User: The surface this minibinder covers combines aromatic side chains on helices, a patch of beta strand and loops bearing charged residues. It belongs to a polymerase nucleotidyl transferase domain-containing protein.

Target sequence: MIEYYRKLKENEKFFDNAHEIAKEIKEKAKRIFDDCDVFIVGSFARKKHTLSSDLDILIVSSKVPEKINFAEYCSIVRSLTEDSRINIHLINREKFGEMRKYYEPMIEI

Starting binder, 66 residues: QLERFEIDEAEAAMFSPRDLAAFVRAFRRGEARGAFPGLSDREFDRLDYDELRIYYSVYRRWRAAQ

This is the structural model for those sequences.
Amino acid sequence: MIEYYRKLKENEKFFDNAHEIAKEIKEKAKRIFDDCDVFIVGSFARKKHTLSSDLDILIVSSKVPEKINFAEYCSIVRSLTEDSRINIHLINREKFGEMRKYYEPMIEI
Amino acid sequence: QLERFEIDEAEAAMFSPRDLAAFVRAFRRGEARGAFPGLSDREFDRLDYDELRIYYSVYRRWRAAQ
């Protein structure tokens, strides 16, 4: 009971800090991609997240390769965060122009 | 097989690396053979991340139809 309540409070604090978390990730991403746009997407952006939801963060850059293998993708994601509650989405800027609607609504960071 | 199922682009866009890692393990265990009988291990290993998302999306639809 106490452990379950403590976990809920931790997740509550996590989502209360979502914008700061996303800003920290943006600063790290700028070191990899030089220039990038970063958004919070998914259930948090729709204002429908639960305490068990992931925090979805989209990173858009012309420096994200159009073709990127699974190992390389995972390596980049690990360099941006080790928090399993955070789900990083990397997309090439040209492809983002085609796929934008699937990520809306978006919170720009 | 990919042509038999409509791709849900919104769903595919939101898959996590954890979801895809589980799919890779399922493929290596032979659990996806029915969905992709002509796809060799070598061909699978050459898929890029976007292709892997599409294959997983199809795999999920195929499983749901079983």

How should I read the outcomes of mutating the binder?

Model: Every structure and outcome here is computed, with no experiment behind it. Each variant is compared with the working design, the best so far, beginning with your starting binder.

User: The binder's Ala13 rests against target Tyr103 and makes a backbone hydrogen bond to His89. Its Tyr49 pairs backbones with target Ile68 and touches Ile68, Phe70 and Tyr73. In the model, do alanine 13 to arginine and tyrosine 49 to arginine tighten or loosen the complex?

Model: They loosen the modelled complex greatly, leaving no reliable placement for the binder, so neither is kept. Long, charged side chains probably suit these largely hydrophobic sites poorly, though either mutation could be responsible.

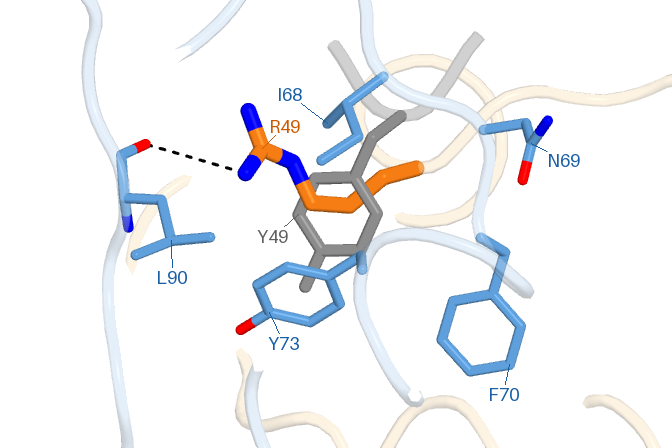
Tyrosine 49 to arginine, with the old side chain gray, the new one orange and target residues, including Ile68, Phe70 and Tyr73, blue. In every panel, a dashed line is a polar contact in that particular model; the text counts only contacts that most of the models share.

User: Binder Glu9 lies against target Tyr102, and binder Ala21 against target Phe70. Should glutamate 9 to glutamine and alanine 21 to valine go into affinity maturation?

Model: No, they are predicted to undermine binding. Both new residues keep the same partners, and binder Tyr49 even gains a hydrogen bond to target Tyr73, so the contacts do not explain the decline.

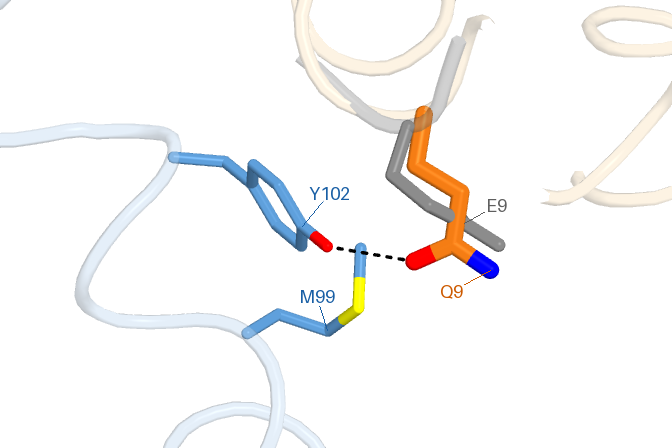
Glutamate 9 to glutamine, beside target Met99 and Tyr102.

User: The binder's Met14 reaches target Val41, Asp56, His89 and Tyr103. Would methionine 14 to leucine strengthen the grip?

Model: No, predicted binding stays roughly where it is, and methionine remains. Leucine keeps target His89 and Tyr103 but gives up Val41 and Asp56, while binder Pro17 loses touch with target Tyr73. This suggests that covering the two rings matters more than methionine's longer reach.

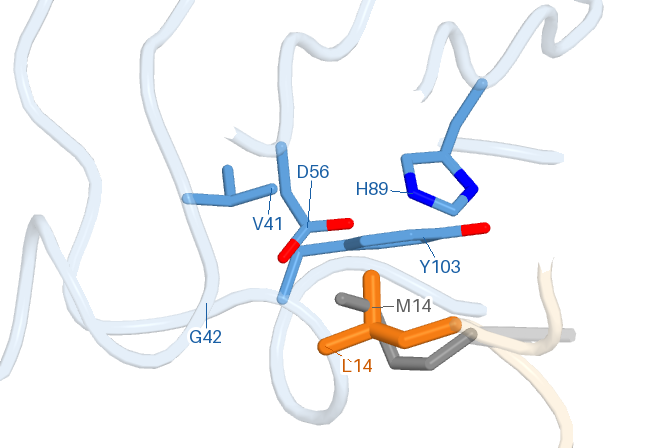
Methionine 14 to leucine, among target Val41, Asp56, His89 and Tyr103.

User: Next to Met14, binder Phe15 only grazes target Asn87 and His89. Were the binder to carry methionine 14 to tyrosine and phenylalanine 15 to threonine, how would it fare?

Model: Likely far worse than the working design, which stands. The prediction settles on no convincing complex. A rigid ring may not fit where methionine bends, or losing phenylalanine may unsettle the binder's loop.

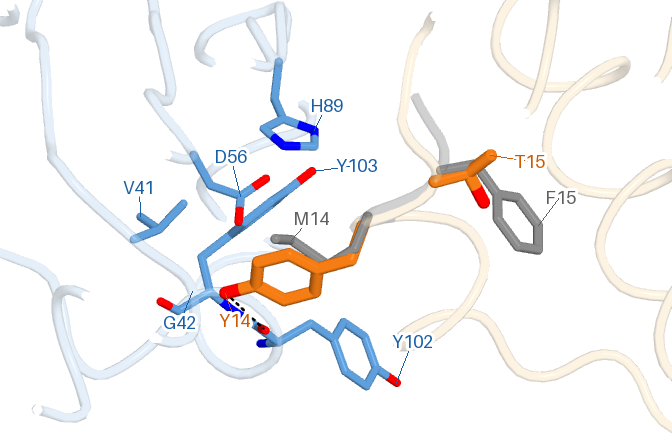
Methionine 14 to tyrosine and phenylalanine 15 to threonine, near target Val41, Asp56, His89 and Tyr103.

User: Does alanine 13 to glycine alone, removing the methyl group that meets target Tyr103, tighten or loosen the modelled complex?

Model: It loosens it sharply in the model, and the binder's position becomes uncertain. Alanine stays. Glycine offers no side chain to the ring and makes the backbone more flexible, so it may cost both packing and stability in the binder's first helix.

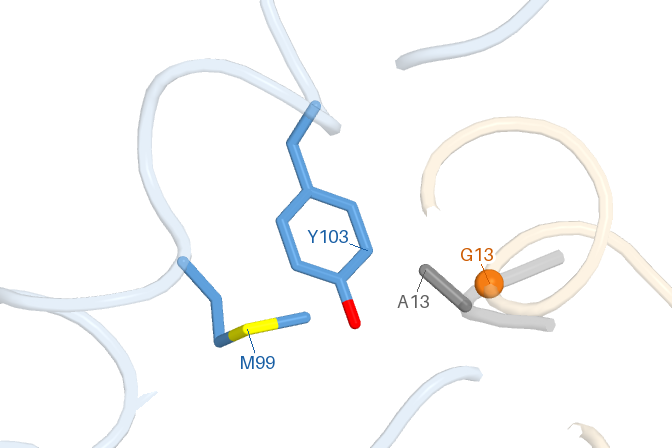
Alanine 13 to glycine, beside target Met99 and Tyr103.

User: Binder Ser16 brushes target Asn87, and binder Leu20 leans on target Phe70. Are serine 16 to tyrosine and leucine 20 to lysine worth taking forward?

Model: No, they are expected to undermine binding severely, and no dependable arrangement emerges. Lysine may bring an unwelcome charge against the phenylalanine, or tyrosine may crowd the loop; this variant cannot separate the two.

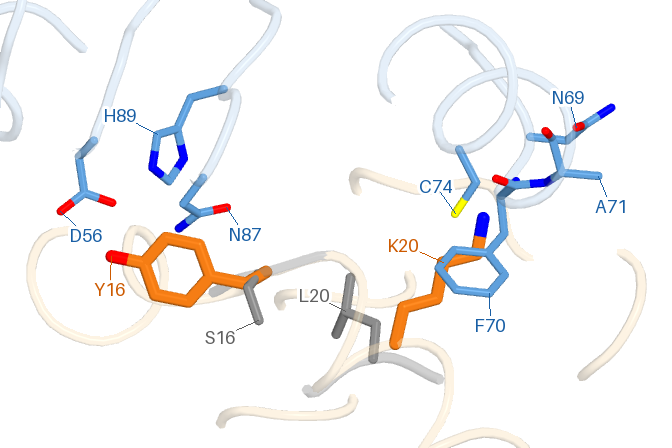
Leucine 20 to lysine and serine 16 to tyrosine, laid onto the earlier design's pose, near target Phe70, Cys74, Asn87 and His89.

User: Would tyrosine 49 to tryptophan, enlarging the ring that sits among target Ile68, Phe70 and Tyr73, strengthen the grip?

Model: No, the predicted grip is far weaker, with no trustworthy docking, so tyrosine stays. Being aromatic is apparently not enough here. The fused rings may be the wrong shape to fit while the backbone pairs with target Ile68.

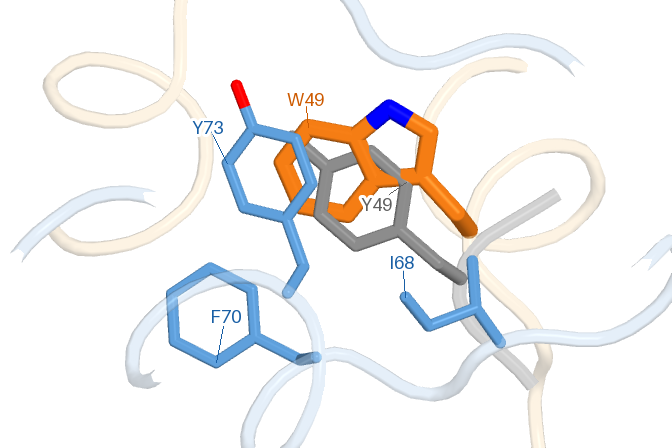
Tyrosine 49 to tryptophan, beside target Ile68, Phe70 and Tyr73.

User: Binder Arg18 forms a salt bridge with target Asp54 and a hydrogen bond to the backbone of target Ser84. How would arginine 18 to glutamine fare together with methionine 14 to serine, at the site by target His89 and Tyr103?

Model: Likely far worse than the working design, so both are dropped. The model cannot place this binder with any certainty. Serine is probably too short and polar to replace methionine, and neutral glutamine cannot form a salt bridge, but their shares of the loss are unknown.

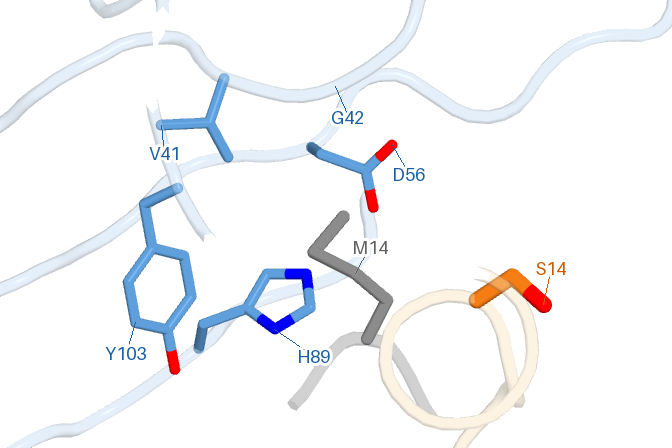
Methionine 14 to serine, among target Val41, Asp56, His89 and Tyr103.

User: Binder Glu9 touches target Tyr102, while binder Ser16 hardly reaches target Asn87. Do glutamate 9 to tryptophan and serine 16 to threonine tighten or loosen the complex?

Model: They tighten the modelled complex, and both enter the working design. Trp9 spans target Met99 and Tyr102, and Thr16 settles against target Asn87, although binder Ala13 loses its hydrogen bond to target His89. The broad indole ring and threonine's extra methyl plausibly bury more surface, but the gain can only be credited to the pair.

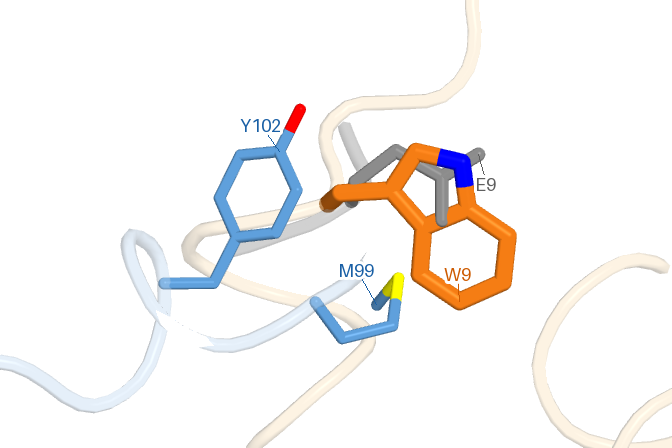
Glutamate 9 to tryptophan, beside target Met99 and Tyr102.

User: With binder Trp9 on target Met99 and Tyr102, and binder Tyr49 on target Ile68, Phe70 and Tyr73, should tryptophan 9 to isoleucine and tyrosine 49 to isoleucine go into maturation?

Model: No, computed binding suffers badly. Yet both isoleucines keep those partners, and the backbone bond to target Ile68 survives. Binder Ala10, Pro17 and Val24 even gain contacts with target Tyr102, Val77 and Phe70, respectively. The contacts leave the loss unexplained, though branched side chains may cover these surfaces less well than flat rings.

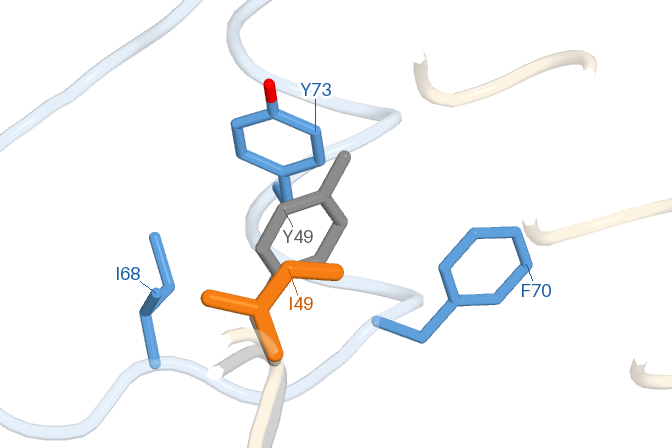
Tyrosine 49 to isoleucine, beside target Ile68, Phe70 and Tyr73.

User: Binder Met14 still sits by target His89 and Tyr103, and binder Leu52 touches target Phe70. Would methionine 14 to isoleucine with leucine 52 to phenylalanine strengthen the grip?

Model: No, they greatly weaken the predicted grip and leave the binding arrangement unresolved, so neither is kept. Both positions remain hydrophobic, which points to shape: isoleucine branches close to the helix backbone, and phenylalanine needs more room than leucine.

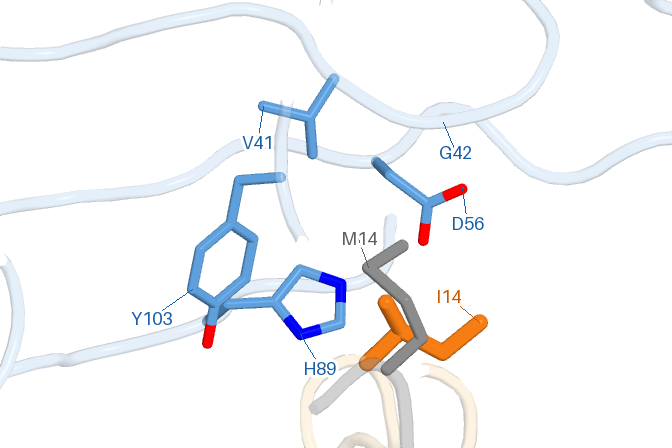
Methionine 14 to isoleucine, among target Val41, Asp56, His89 and Tyr103.

User: Were the binder to carry leucine 20 to tryptophan, replacing another residue that meets target Phe70, how would it fare?

Model: Likely far worse than the working design, so leucine remains. Tryptophan keeps target Phe70 and adds Asn69 and Tyr73, so lost partners are not the explanation. Its bulk may disturb how neighbouring binder residues fit around that ring.

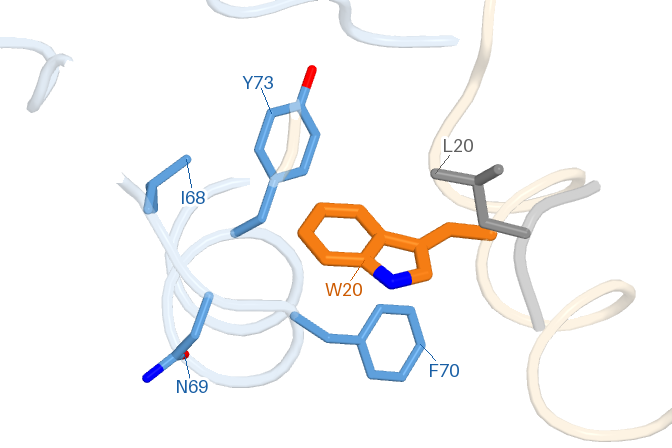
Leucine 20 to tryptophan, near target Asn69, Phe70 and Tyr73.

User: In the working design, Ala13 touches target Tyr103 and makes a backbone hydrogen bond to it. Does alanine 13 to histidine tighten or loosen the complex?

Model: It loosens the computed complex a great deal and is set aside. Histidine contacts target Tyr102 and Tyr103, trading the earlier hydrogen bond for one to the backbone of Tyr102. A larger, polar side chain may keep the helix from seating as closely as alanine allows.

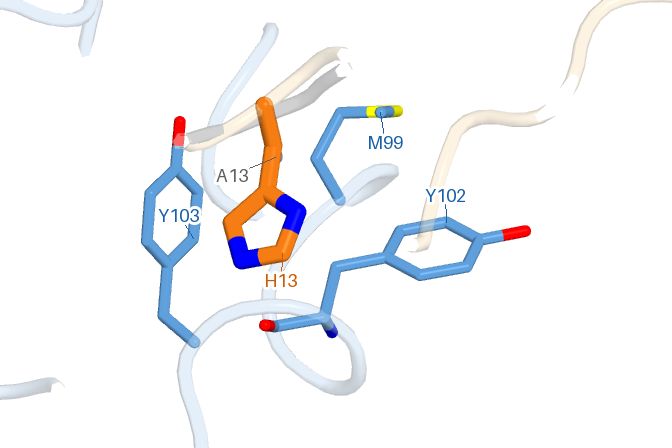
Alanine 13 to histidine, beside target Met99, Tyr102 and Tyr103.

User: The binder's Ala12 has no consistent contact with the target. Should alanine 12 to valine go forward?

Model: Yes, it is predicted to boost binding and joins the working design. Valine finds no lasting partner either, though elsewhere binder Asp48 now packs against target Lys67, its salt-bridge partner. The effect is presumably indirect, and the contacts do not reveal how it arises.

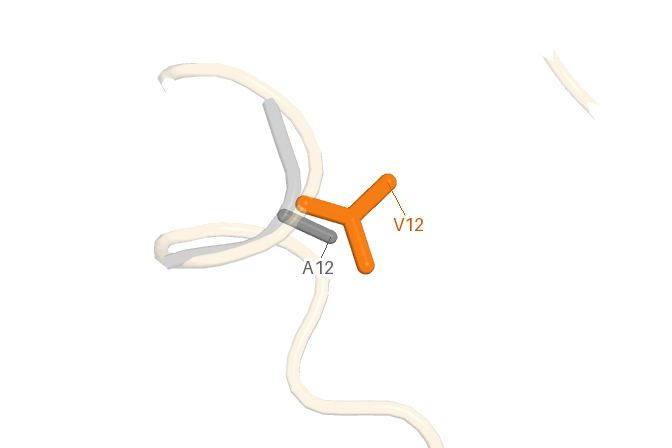
Alanine 12 to valine, with no target residue near enough to be drawn.

User: Binder Ala21 meets target Phe70, and binder Arg53 just skims target Tyr103. Would alanine 21 to phenylalanine and arginine 53 to tryptophan strengthen the grip?

Model: No, the expected grip is much weaker, with no well-defined complex, and the working design stands. Adding two large rings may crowd the interface, or losing arginine may disturb the binder itself. Neither mutation can be blamed alone.

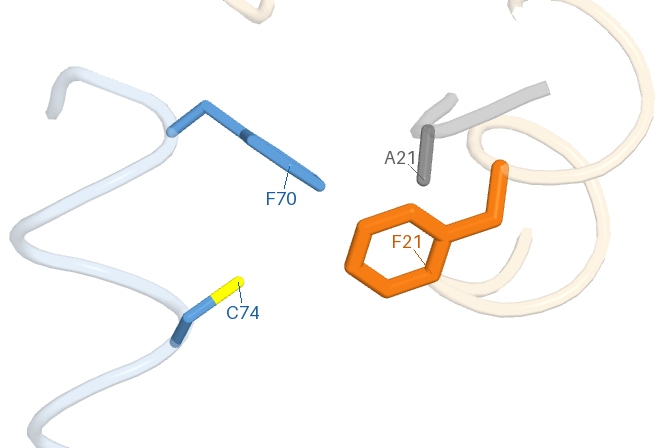
Alanine 21 to phenylalanine, beside target Phe70 and Cys74.

User: Binder Asp48 lies against target Lys67 and pairs with its charge. How would a variant with aspartate 48 to arginine fare?

Model: Likely far worse than the working design, which keeps aspartate. Arginine still touches Lys67, but the salt bridge is gone. Binder Asp50 also loses its bridge to target Lys95, and binder Pro17 its contact with target Cys74. Repulsion between the positive charges probably shifts the wider interface.

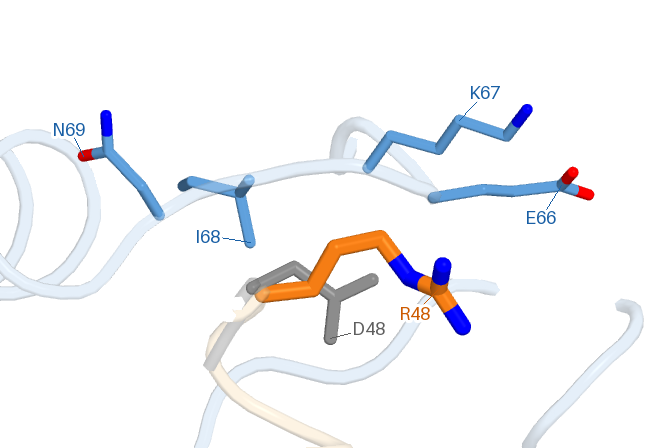
Aspartate 48 to arginine, near target Glu66, Lys67 and Ile68.

User: Binder Trp9 covers target Met99 and Tyr102, and binder Ala21 touches target Phe70. Do tryptophan 9 to methionine and alanine 21 to tyrosine tighten or loosen the complex?

Model: Neither; modelled binding is about the same, so the working design is retained. Methionine keeps both of tryptophan's partners, and tyrosine reaches target Cys74 as well as Phe70. Position 21 can apparently accommodate a ring, although a gain at one site could mask a loss at the other.

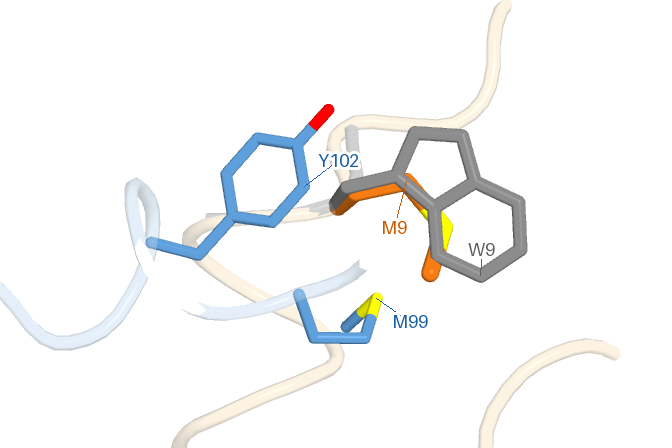
Tryptophan 9 to methionine, beside target Met99 and Tyr102.

User: Binder Ala13 rests on target Tyr103, and binder Leu52 on target Phe70. Should alanine 13 to valine and leucine 52 to valine go into maturation?

Model: No, they are predicted to weaken binding. Val13 touches target Tyr102 and Tyr103, but binder Met14 loses Tyr103, and Val52 no longer holds a contact. Valine may be too bulky at the first site, too short at the second, or both.

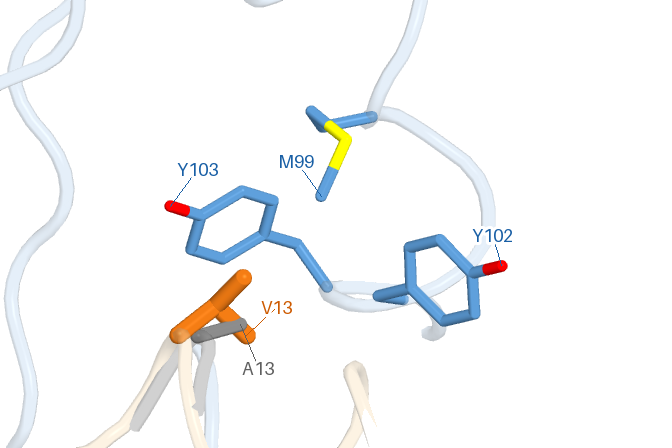
Alanine 13 to valine, beside target Met99, Tyr102 and Tyr103.

User: Which design comes out best overall?

Model: The one carrying glutamate 9 to tryptophan, alanine 12 to valine and serine 16 to threonine. It is predicted to bind far better than the start, with a confidently modelled interface.

Its sequence: QLERFEIDWAEVAMFTPRDLAAFVRAFRRGEARGAFPGLSDREFDRLDYDELRIYYSVYRRWRAAQ

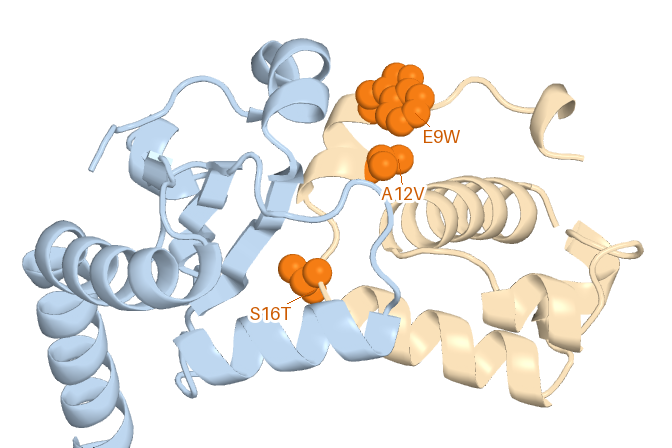
The whole final complex, with the target pale blue, the binder pale orange and the side chains that differ from the start as orange spheres.

User: What does this target want from a binder?

Model: The predictions favor well-fitted hydrophobic cover for two aromatic patches. Around target Phe70 and Tyr73, that comes from binder Pro17, Leu20, Ala21, Leu52 and Tyr49, which also pairs backbones with target Ile68. Tyrosine is preferred at 49 and leucine at 20 and 52, though the evidence for 52 comes only from paired mutations.

Around target Met99, Tyr102 and Tyr103, they favor a large hydrophobic residue at binder position 9, alanine at 13, and methionine or leucine at 14. Nearby, valine at 12 seems to help indirectly, and threonine at 16, favored together with Trp9, meets target Asn87. Complementary charges complete the interface, with binder Arg18, Asp48 and Asp50 facing target Asp54, Lys67 and Lys95, respectively.

The clearest things to avoid are glycine or histidine at binder position 13, tryptophan at 20 or 49, and a positive charge at 48. Touching more target residues does not by itself improve predicted binding; the side chain's shape and charge have to suit the site.